Engineer: The surface this antibody Fv covers is mostly loops, with a few strand residues and part of a helix. The target is a peptidase S24/S26A/S26B/S26C domain-containing protein from a Rhodospirillales bacterium.

Target sequence: MFTVVRTTTNLSLDEHFIKHPAATFFVKAEGEGMEAHGIFKGDTLIIDRSLNPEKNSIVIVVIDGELTVRSFSDIDSEEAAVWGVVRGSVRDLL

Starting design: VH: EVQLVESGPSLVKPSQTLSLTCSVTGDSIKYRSWNWIRKFPGNKLEFMGYIDQIGITFYKPSLKSRISITRDTSKNQYFLQLNSVTAEDTATYYCARPGKDKYASVFSFGYWGQGTSVTVSS VL: DIQMTQTTSSLSASLGDGITISCRASQDIEKKLNWYQQKPDGTVKLLIYYASTLYSGVPSRFSGSGSGTDYSLTISNLEQEDIATYFCQQYYDLPATFGGGTKLEIK

Predicted starting complex, target first:
């Protein structure tokens, strides 16, 4: 069961998500397999390349020249270096 | 063992283009971000820019109009081109790669070349 | 650009002493700070990342601390090989920027 909690009115999504503008990228999630981590096809992912990865981070790696979403806990560091850390996501429900 | 080696001319005339090469062994450049950093006389370090695993570049804004970073994955090399140089571009130029620690940022440079000294003078 | 300041340009100390090198950022950088050592021969090594995390292979006599705008590198039990210039560098935002360096001499 979920309830709605009002917050203060000073909301800017850019201010919230874009902490490091020169290091921030937006990508559209395509494909499947990350739903257990709350990431779904069509989501806009907000990537910050200046962040350190953490144990529970969702990251972007490059596999066969393509940006690929992975859980950081699943990364073998030998061949799949982190491209950037997923700071958040936005899903259009309409 | 990962090694980075800078090469290029040690003397460049004002208004010309400085071209440097970083040759990489012990790693494949297609898997990392690759950086150029320079050190001026007086020990001031300056981050110049990078090229990443998919060819996206970043350039320090003050250099953006005259810098280009490219790579050749078949030669395992990446390159710096700096146009319209002046005496203020006299520096030791370093190539650098992110460190090996899993939790480090891509901007924590764990591998550096030995540097190549470039003088801009008539 | 975020300015990084190392107000002490040079330090002298004796073998076996401890020293602390300070670094200040022009804004809060949330511990996104590296420390580097450059030896007289020009060799550059990463010592510390994320303000206090020791890079693999670096002796434990090096340590880092700080938060917000103020950071420090501490070297204990100084050895001859520690003769070098030490640089801080922020990676909070691009372009990454470096402090002016602190040269350590052993007297």
């Amino acid at each position: 069961m979920f309830t709605v909690v009002r917050t203060t009115t000073n909301l800017s999504l850019d201010e919230h998500f874009i902490k490091h503008p020169a290091a921030t990228f937006f990508v559209k999630a395509e494909g499947e397999g990350m739903e257990a981590h709350g990431i779904f096809k069509g989501d806009t992912l907000i990537i910050d390349r200046s962040l350190n990865p953490e144990k529970n981070s969702i990251v972007i790696v490059v596999i066969d020249g393509e940006l690929t979403v992975r859980s950081f806990s699943d990364i073998d560091s030998e061949e799949a270096a982190v491209w950037g850390v997923v700071r958040g996501s936005v899903r259009d429900l309409l | 063992e990962v090694q980075l080696v800078e090469s290029g001319p040690s003397l460049v005339k004002p208004s010309q283009t400085l071209s440097l090469t970083c040759s990489v062994t012990g790693d494949s450049i297609k898997y990392r971000s690759w950086n150029w950093i320079r050190k001026f006389p007086g020990n001031k370090l300056e981050f110049m820019g990078y090229i990443d695993q998919i060819g996206i570049t970043f350039y320090k804004p003050s250099l953006k109009s005259r810098i280009s970073i490219t790579r050749d994955t078949s030669k395992n090399q990446y390159f710096l081109q700096l146009n319209s140089v002046t005496a203020e571009d006299t520096a030791t130029y370093y190539c650098a790669r992110p460190g090996k620690d899993k939790y480090a940022s891509v901007f924590s440079f764990g591998y550096w070349g030995q540097g190549t000294s470039v003088t801009v003078s008539s | 650009d975020i300015q990084m300041t190392q107000t002490t340009s040079s330090l002298s100390a004796s073998l076996g002493d401890g020293i602390t090198i300070s670094c200040r950022a022009s804004q809060d950088i949330e511990k996104k700070l590296n420390w580097y050592q450059q030896k007289p021969d020009g060799t550059v090594k990463l010592l510390i990342y994320y303000a206090s995390t020791l890079y693999s292979g670096v002796p434990s006599r090096f340590s880092g601390s700080g938060s917000g705008t103020d950071y420090s590198l501490t070297i204990s039990n100084l050895e001859q090989e520690d003769i070098a210039t030490y640089f801080c560098q922020q990676y909070y935002d691009l372009p990454a920027t470096f402090g002016g360096g602190t040269k350590l001499e052993i007297k």

Analyst: All structures and outcomes here are computed predictions, and real binding may differ. Numbering runs sequentially along each chain, and numbered residues without a chain label are the target's.

The heavy chain surrounds target Arg49 and reaches the hydrophobic Phe25, Val62, Leu67 and Phe72. The light chain covers His20, Ala22, Ala23 and Asn52.

Engineer: Round one is heavy-chain p.Tyr103Asn + light-chain p.Leu94Tyr. What happens?

Analyst: The original tyrosine lies against target Glu54 and Phe72, its backbone hydrogen-bonded to Asn52, and the leucine touches Ala22 and Ala23. The pair is predicted to impair binding. The asparagine adds a bond to the Pro53 backbone but loses Glu54, while the new tyrosine loses Ala23. Either loss of packing could contribute.

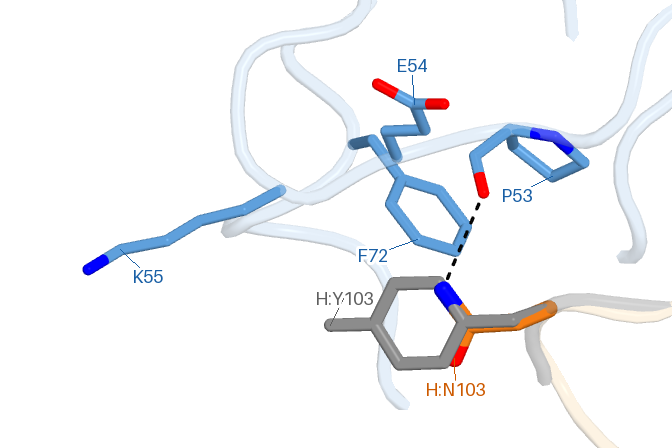
Heavy-chain p.Tyr103Asn is shown near target Pro53, Glu54 and Phe72, with the old side chain gray, the new orange and the target blue. Throughout, dashed lines are the polar contacts of just the one model drawn; some don't hold up in repeat predictions, and the text doesn't count them.

Engineer: What about heavy-chain p.Ile56Glu + p.Ala104Asp?

Analyst: The isoleucine rests on target Phe25, and the alanine grazes Asn52 and Pro53. The prediction is about level, so the starting sequence remains the working design. The glutamate finds no lasting partner and the aspartate stays peripheral, suggesting the Phe25 contact is dispensable here.

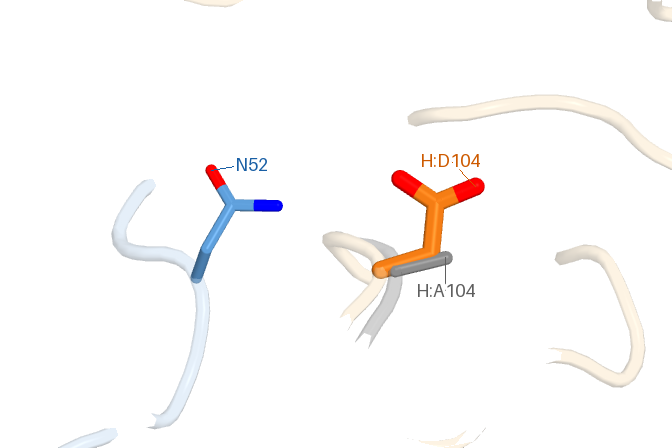
Heavy-chain p.Ala104Asp is shown beside target Asn52.

Engineer: And heavy-chain p.Ser33Glu, where the serine hydrogen-bonds to target Arg49?

Analyst: It comes out ahead in the prediction and becomes the working design. The glutamate lies against Arg49 and forms a salt bridge. Its length and negative charge probably suit the arginine better than a short, neutral hydroxyl does.

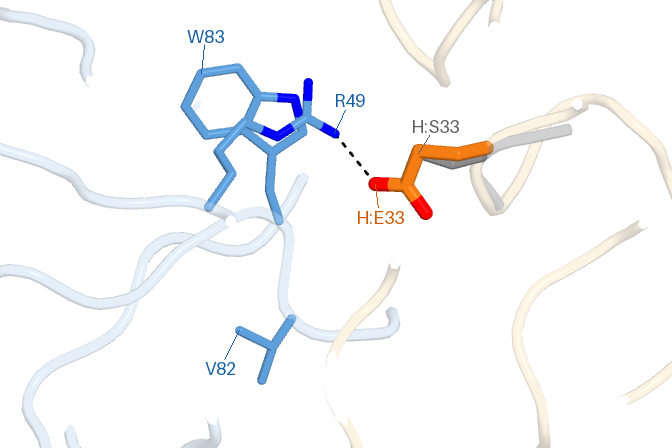
Heavy-chain p.Ser33Glu is shown with target Arg49, Val82 and Trp83.

Engineer: Round four is heavy-chain p.Phe58Tyr + p.Val106Met. How does it fare?

Analyst: The phenylalanine only brushes target Ala22, as the valine does Arg49 and Val82. The pair is predicted to improve binding, and both are kept. The tyrosine remains marginal, while the methionine settles against Arg49. Its longer, flexible side chain may fill spare room, though neither change is tested alone.

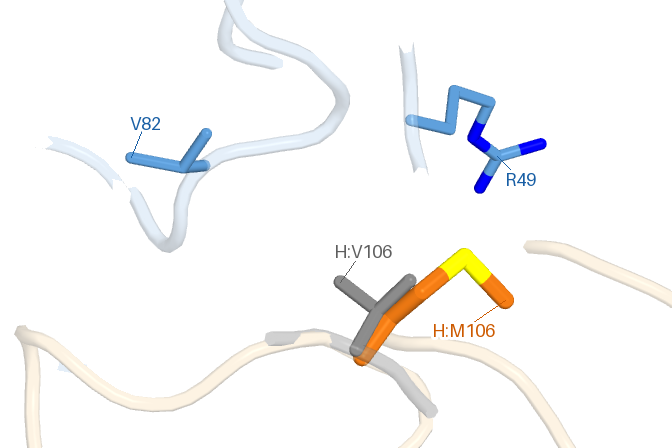
Heavy-chain p.Val106Met is shown near target Arg49 and Val82.

Engineer: What follows from heavy-chain p.Ile56Arg + light-chain p.Leu94His?

Analyst: The isoleucine now touches target Phe25 and Trp83, and the leucine covers Ala22 and Ala23. This variant falls far behind in the prediction. The arginine retains only Phe25, while the histidine keeps both alanines. Polar groups may suit these nonpolar patches poorly, but the contacts hardly explain so large a drop.

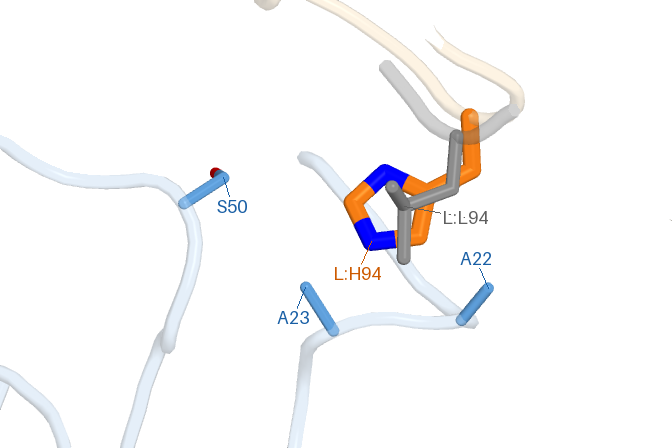
Light-chain p.Leu94His is shown with target Ala22, Ala23 and Ser50.

Engineer: And heavy-chain p.Arg32Thr + light-chain p.Leu94Thr?

Analyst: The arginine leans on target Ala81, and the leucine on Ala22 and Ala23. The changes are predicted to impair binding greatly. The heavy-chain threonine has no stable contact, and the light-chain one reaches only Ala22. Both may be too short.

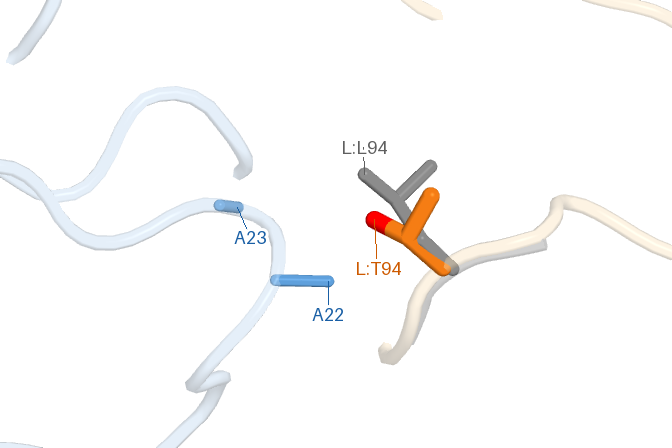
Light-chain p.Leu94Thr is shown beside target Ala22 and Ala23.

Engineer: Round seven brings heavy-chain p.Gln53Leu + p.Ile56Asp. What is the result?

Analyst: The glutamine contacts target Val62, the isoleucine Phe25, and both touch Trp83. The pair comes out far behind in the prediction. The antibody cannot be placed reliably, so there are no new contacts to explain why.

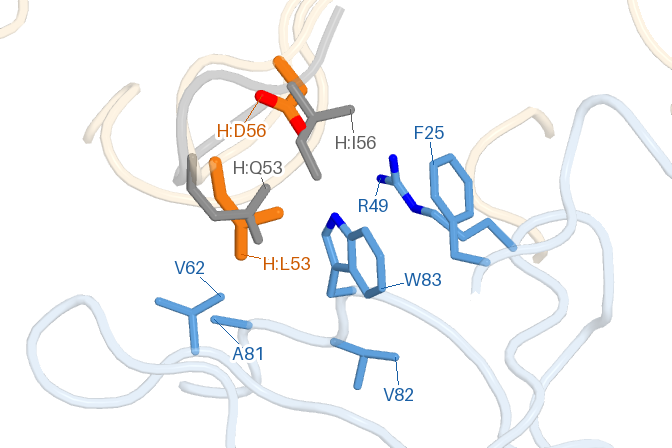
Heavy-chain p.Gln53Leu + p.Ile56Asp is shown with target Phe25, Val62 and Trp83.

Engineer: What does heavy-chain p.Ala104Asp do alone?

Analyst: The alanine skims target Asn52 and Pro53, and replacing it leaves predicted binding about unchanged. The aspartate makes equally little contact, so its charge probably matters little here. It is not carried forward.

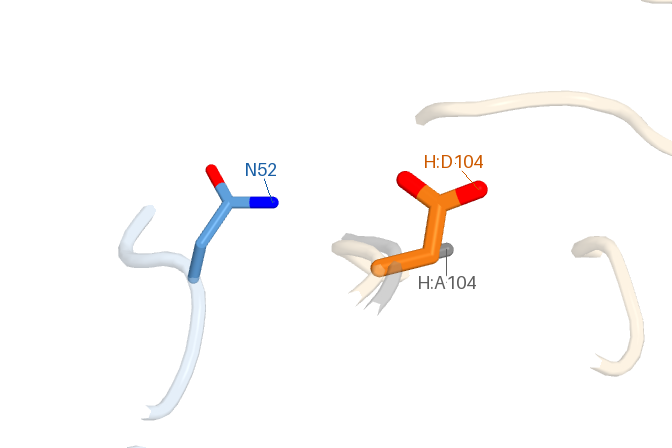
Heavy-chain p.Ala104Asp is shown near target Asn52.

Engineer: How about heavy-chain p.Tyr31Arg + light-chain p.Lys32Gln?

Analyst: The tyrosine scarcely reaches target Glu79, and the lysine rests on Leu51. In the prediction the pair comes out ahead, and both join the working design. The arginine forms a salt bridge with Glu79, and the glutamine hydrogen-bonds to the Ser50 backbone. Either new polar interaction could account for the gain.

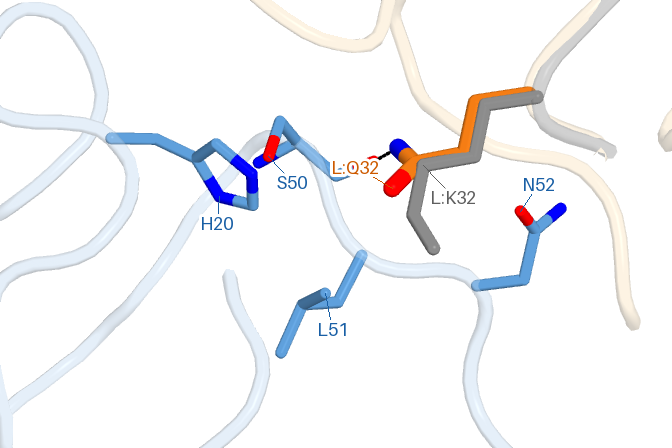
Light-chain p.Lys32Gln is shown with target His20, Ser50, Leu51 and Asn52.

Engineer: And next door, heavy-chain p.Arg32Tyr?

Analyst: This arginine pairs with target Glu79 and touches Ala81. The prediction hardly moves, so the working design stands. The tyrosine keeps Ala81 without the salt bridge, perhaps at little cost because other heavy-chain arginines also engage Glu79.

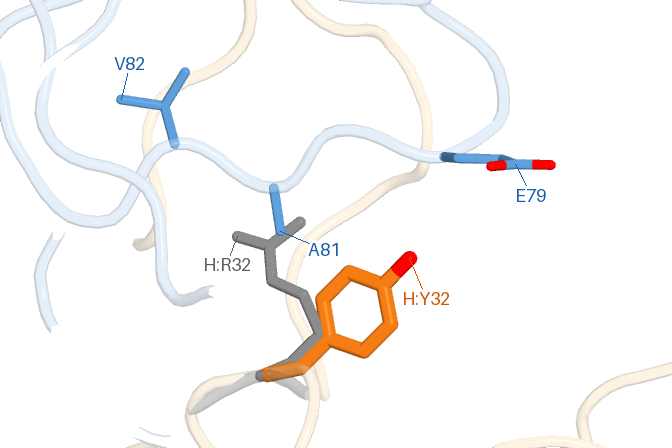
Heavy-chain p.Arg32Tyr is shown near target Glu79, Ala81 and Val82.

Engineer: Round eleven is heavy-chain p.Ile56Ala + p.Tyr103Ile. Where does it land?

Analyst: The original isoleucine meets target Phe25, and the tyrosine spans Glu54 and Phe72. The variant comes out behind in the prediction. The alanine loses Phe25, while the new isoleucine keeps Phe72 and the backbone bond to Asn52 but misses Glu54. Round one also loses Glu54, hinting that the ring's reach matters.

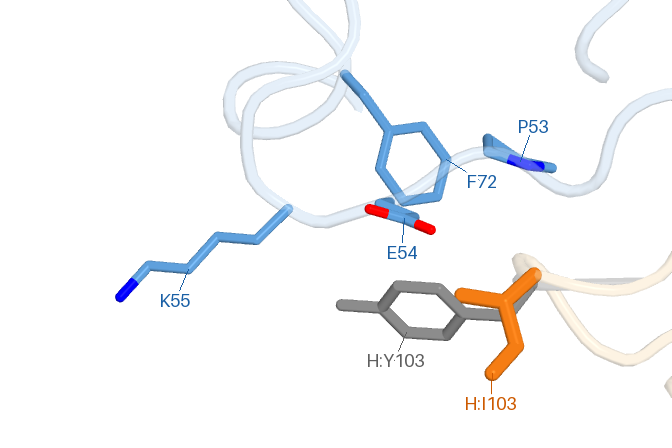
Heavy-chain p.Tyr103Ile is shown with target Pro53, Glu54 and Phe72.

Engineer: What of heavy-chain p.Gln53Tyr + p.Phe107Ser?

Analyst: The glutamine sits against target Val62, and the phenylalanine against Ser50. Together the changes are predicted to impair binding severely. The tyrosine keeps Val62, adds Trp83 and bonds to the Ala81 and Trp83 backbones, but the serine loses touch with the target. Removing the phenylalanine ring may outweigh those additions.

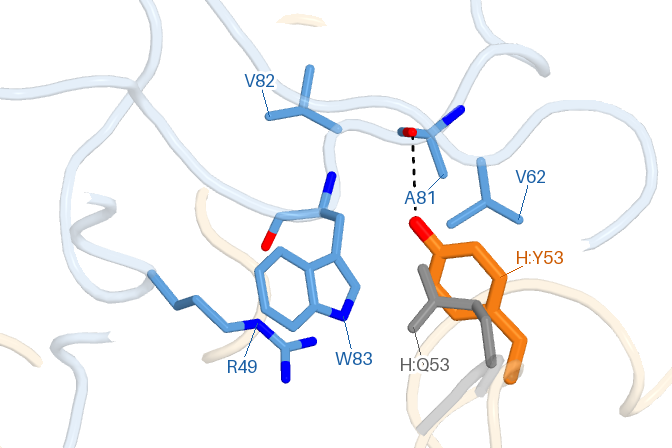
Heavy-chain p.Gln53Tyr is shown among target Val62, Ala81 and Trp83.

Engineer: And heavy-chain p.Asp52Tyr + light-chain p.Tyr50Asp?

Analyst: The original aspartate forms a salt bridge with target Arg49 and a hydrogen bond with Trp83, while the light-chain tyrosine lies on Asn52. The prediction puts this variant far behind, with no trustworthy bound arrangement. Swapping a small acid for a bulky ring beside Arg49 is a plausible cause, though the light-chain change may contribute.

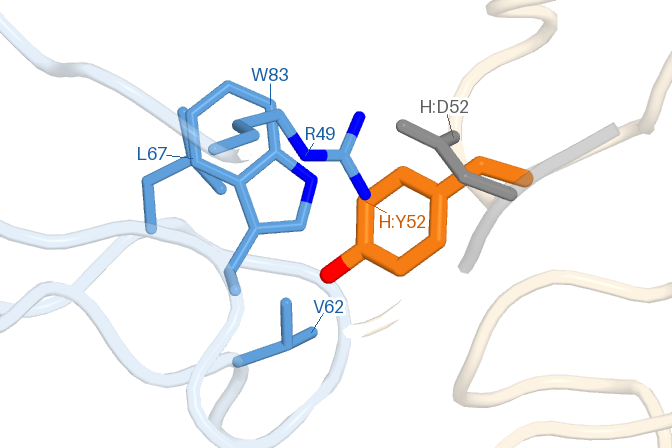
Heavy-chain p.Asp52Tyr is overlaid on the earlier design's pose near target Arg49, Val62, Leu67 and Trp83.

Engineer: What happens with heavy-chain p.Gln53Leu + p.Asp101Lys?

Analyst: The glutamine touches target Val62, and the aspartate is at the fringe of Glu78. The pair is predicted to impair binding. The leucine keeps Val62, and the lysine forms no salt bridge with Glu78. These unchanged contacts leave the decline unexplained.

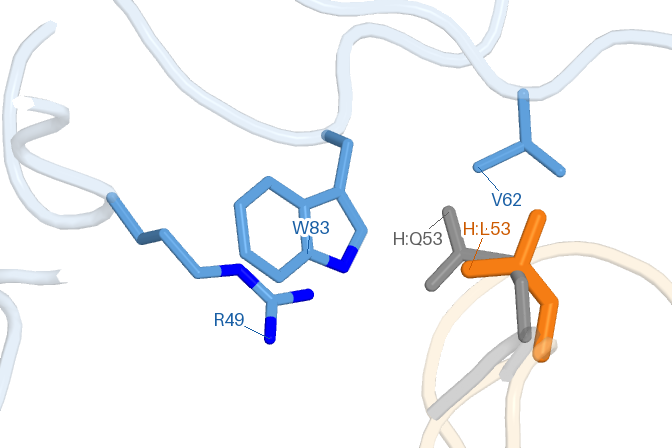
Heavy-chain p.Gln53Leu is shown with target Arg49, Val62 and Trp83.

Engineer: How does heavy-chain p.Asp52Met + p.Gly99Arg compare?

Analyst: The aspartate holds target Arg49 and Trp83, and the glycine just reaches Glu79. This round comes out far behind in the prediction. The antibody shifts, the methionine lies against Phe25 and Trp83, and the new arginine has no consistent partner. Losing the Arg49 salt bridge may be responsible, as may crowding where the glycine sat.

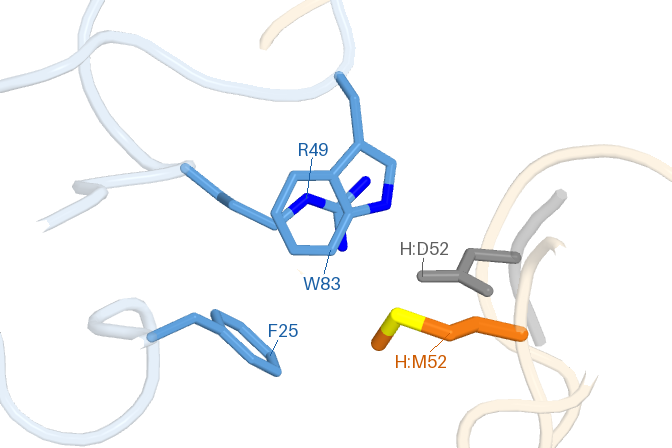
Heavy-chain p.Asp52Met is shown near target Phe25, Arg49 and Trp83.

Engineer: And heavy-chain p.Lys102Pro + p.Ser105Arg?

Analyst: The lysine lies along target Phe72 and Ile75 and bonds to the Ile75 backbone, while the serine skirts Arg49 through Asn52. The changes are predicted to impair binding sharply. The arginine bonds to the backbones of Arg49, Leu51 and Val82, but the proline merely grazes Ser77, and neighbouring heavy-chain residues lose Glu54 and Ser50. Either a rigid proline or a bulky arginine could distort this loop.

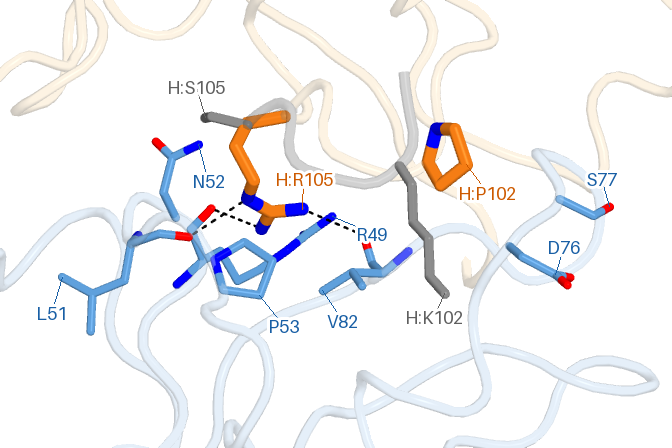
Heavy-chain p.Lys102Pro + p.Ser105Arg is shown with target Arg49, Leu51, Ser77 and Val82.

Engineer: Which design is best overall?

Analyst: The working design from round nine, which comes out far ahead of the start in the prediction and has a confidently modelled interface. It carries heavy-chain p.Tyr31Arg + p.Ser33Glu + p.Phe58Tyr + p.Val106Met and light-chain p.Lys32Gln.

Final design: VH: EVQLVESGPSLVKPSQTLSLTCSVTGDSIKRREWNWIRKFPGNKLEFMGYIDQIGITYYKPSLKSRISITRDTSKNQYFLQLNSVTAEDTATYYCARPGKDKYASMFSFGYWGQGTSVTVSS VL: DIQMTQTTSSLSASLGDGITISCRASQDIEKQLNWYQQKPDGTVKLLIYYASTLYSGVPSRFSGSGSGTDYSLTISNLEQEDIATYFCQQYYDLPATFGGGTKLEIK

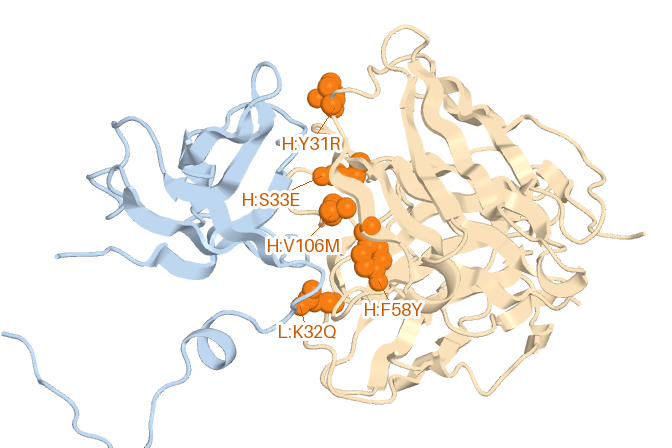
The whole final complex is shown with the target pale blue, the binder pale orange and side chains that differ from the start as orange spheres.

Engineer: So what does this target want from a binder?

Analyst: The predictions favor acids around target Arg49, supplied by heavy-chain Glu33 and heavy-chain Asp52, with heavy-chain Met106 alongside. Only the glutamate's benefit is isolated. They also appear to favor positive charge facing Glu79, as from heavy-chain Arg31, and a hydrogen-bonding partner for the Ser50 backbone, as from light-chain Gln32.

Around that polar centre, the favored design keeps its packing: heavy-chain Ile54 on Val62 and Leu67, heavy-chain Lys102 and heavy-chain Tyr103 on Phe72, heavy-chain Phe107 on Ser50, and light-chain Leu94 on Ala22.

On the evidence of paired changes, the predictions discourage removing the acid at heavy-chain 52, shrinking those aromatic residues, putting proline at heavy-chain 102, or replacing heavy-chain Gln53 or light-chain Leu94. They favor adding polar contacts while preserving the main existing ones, since extra hydrogen bonds do not rescue the variants that give those up.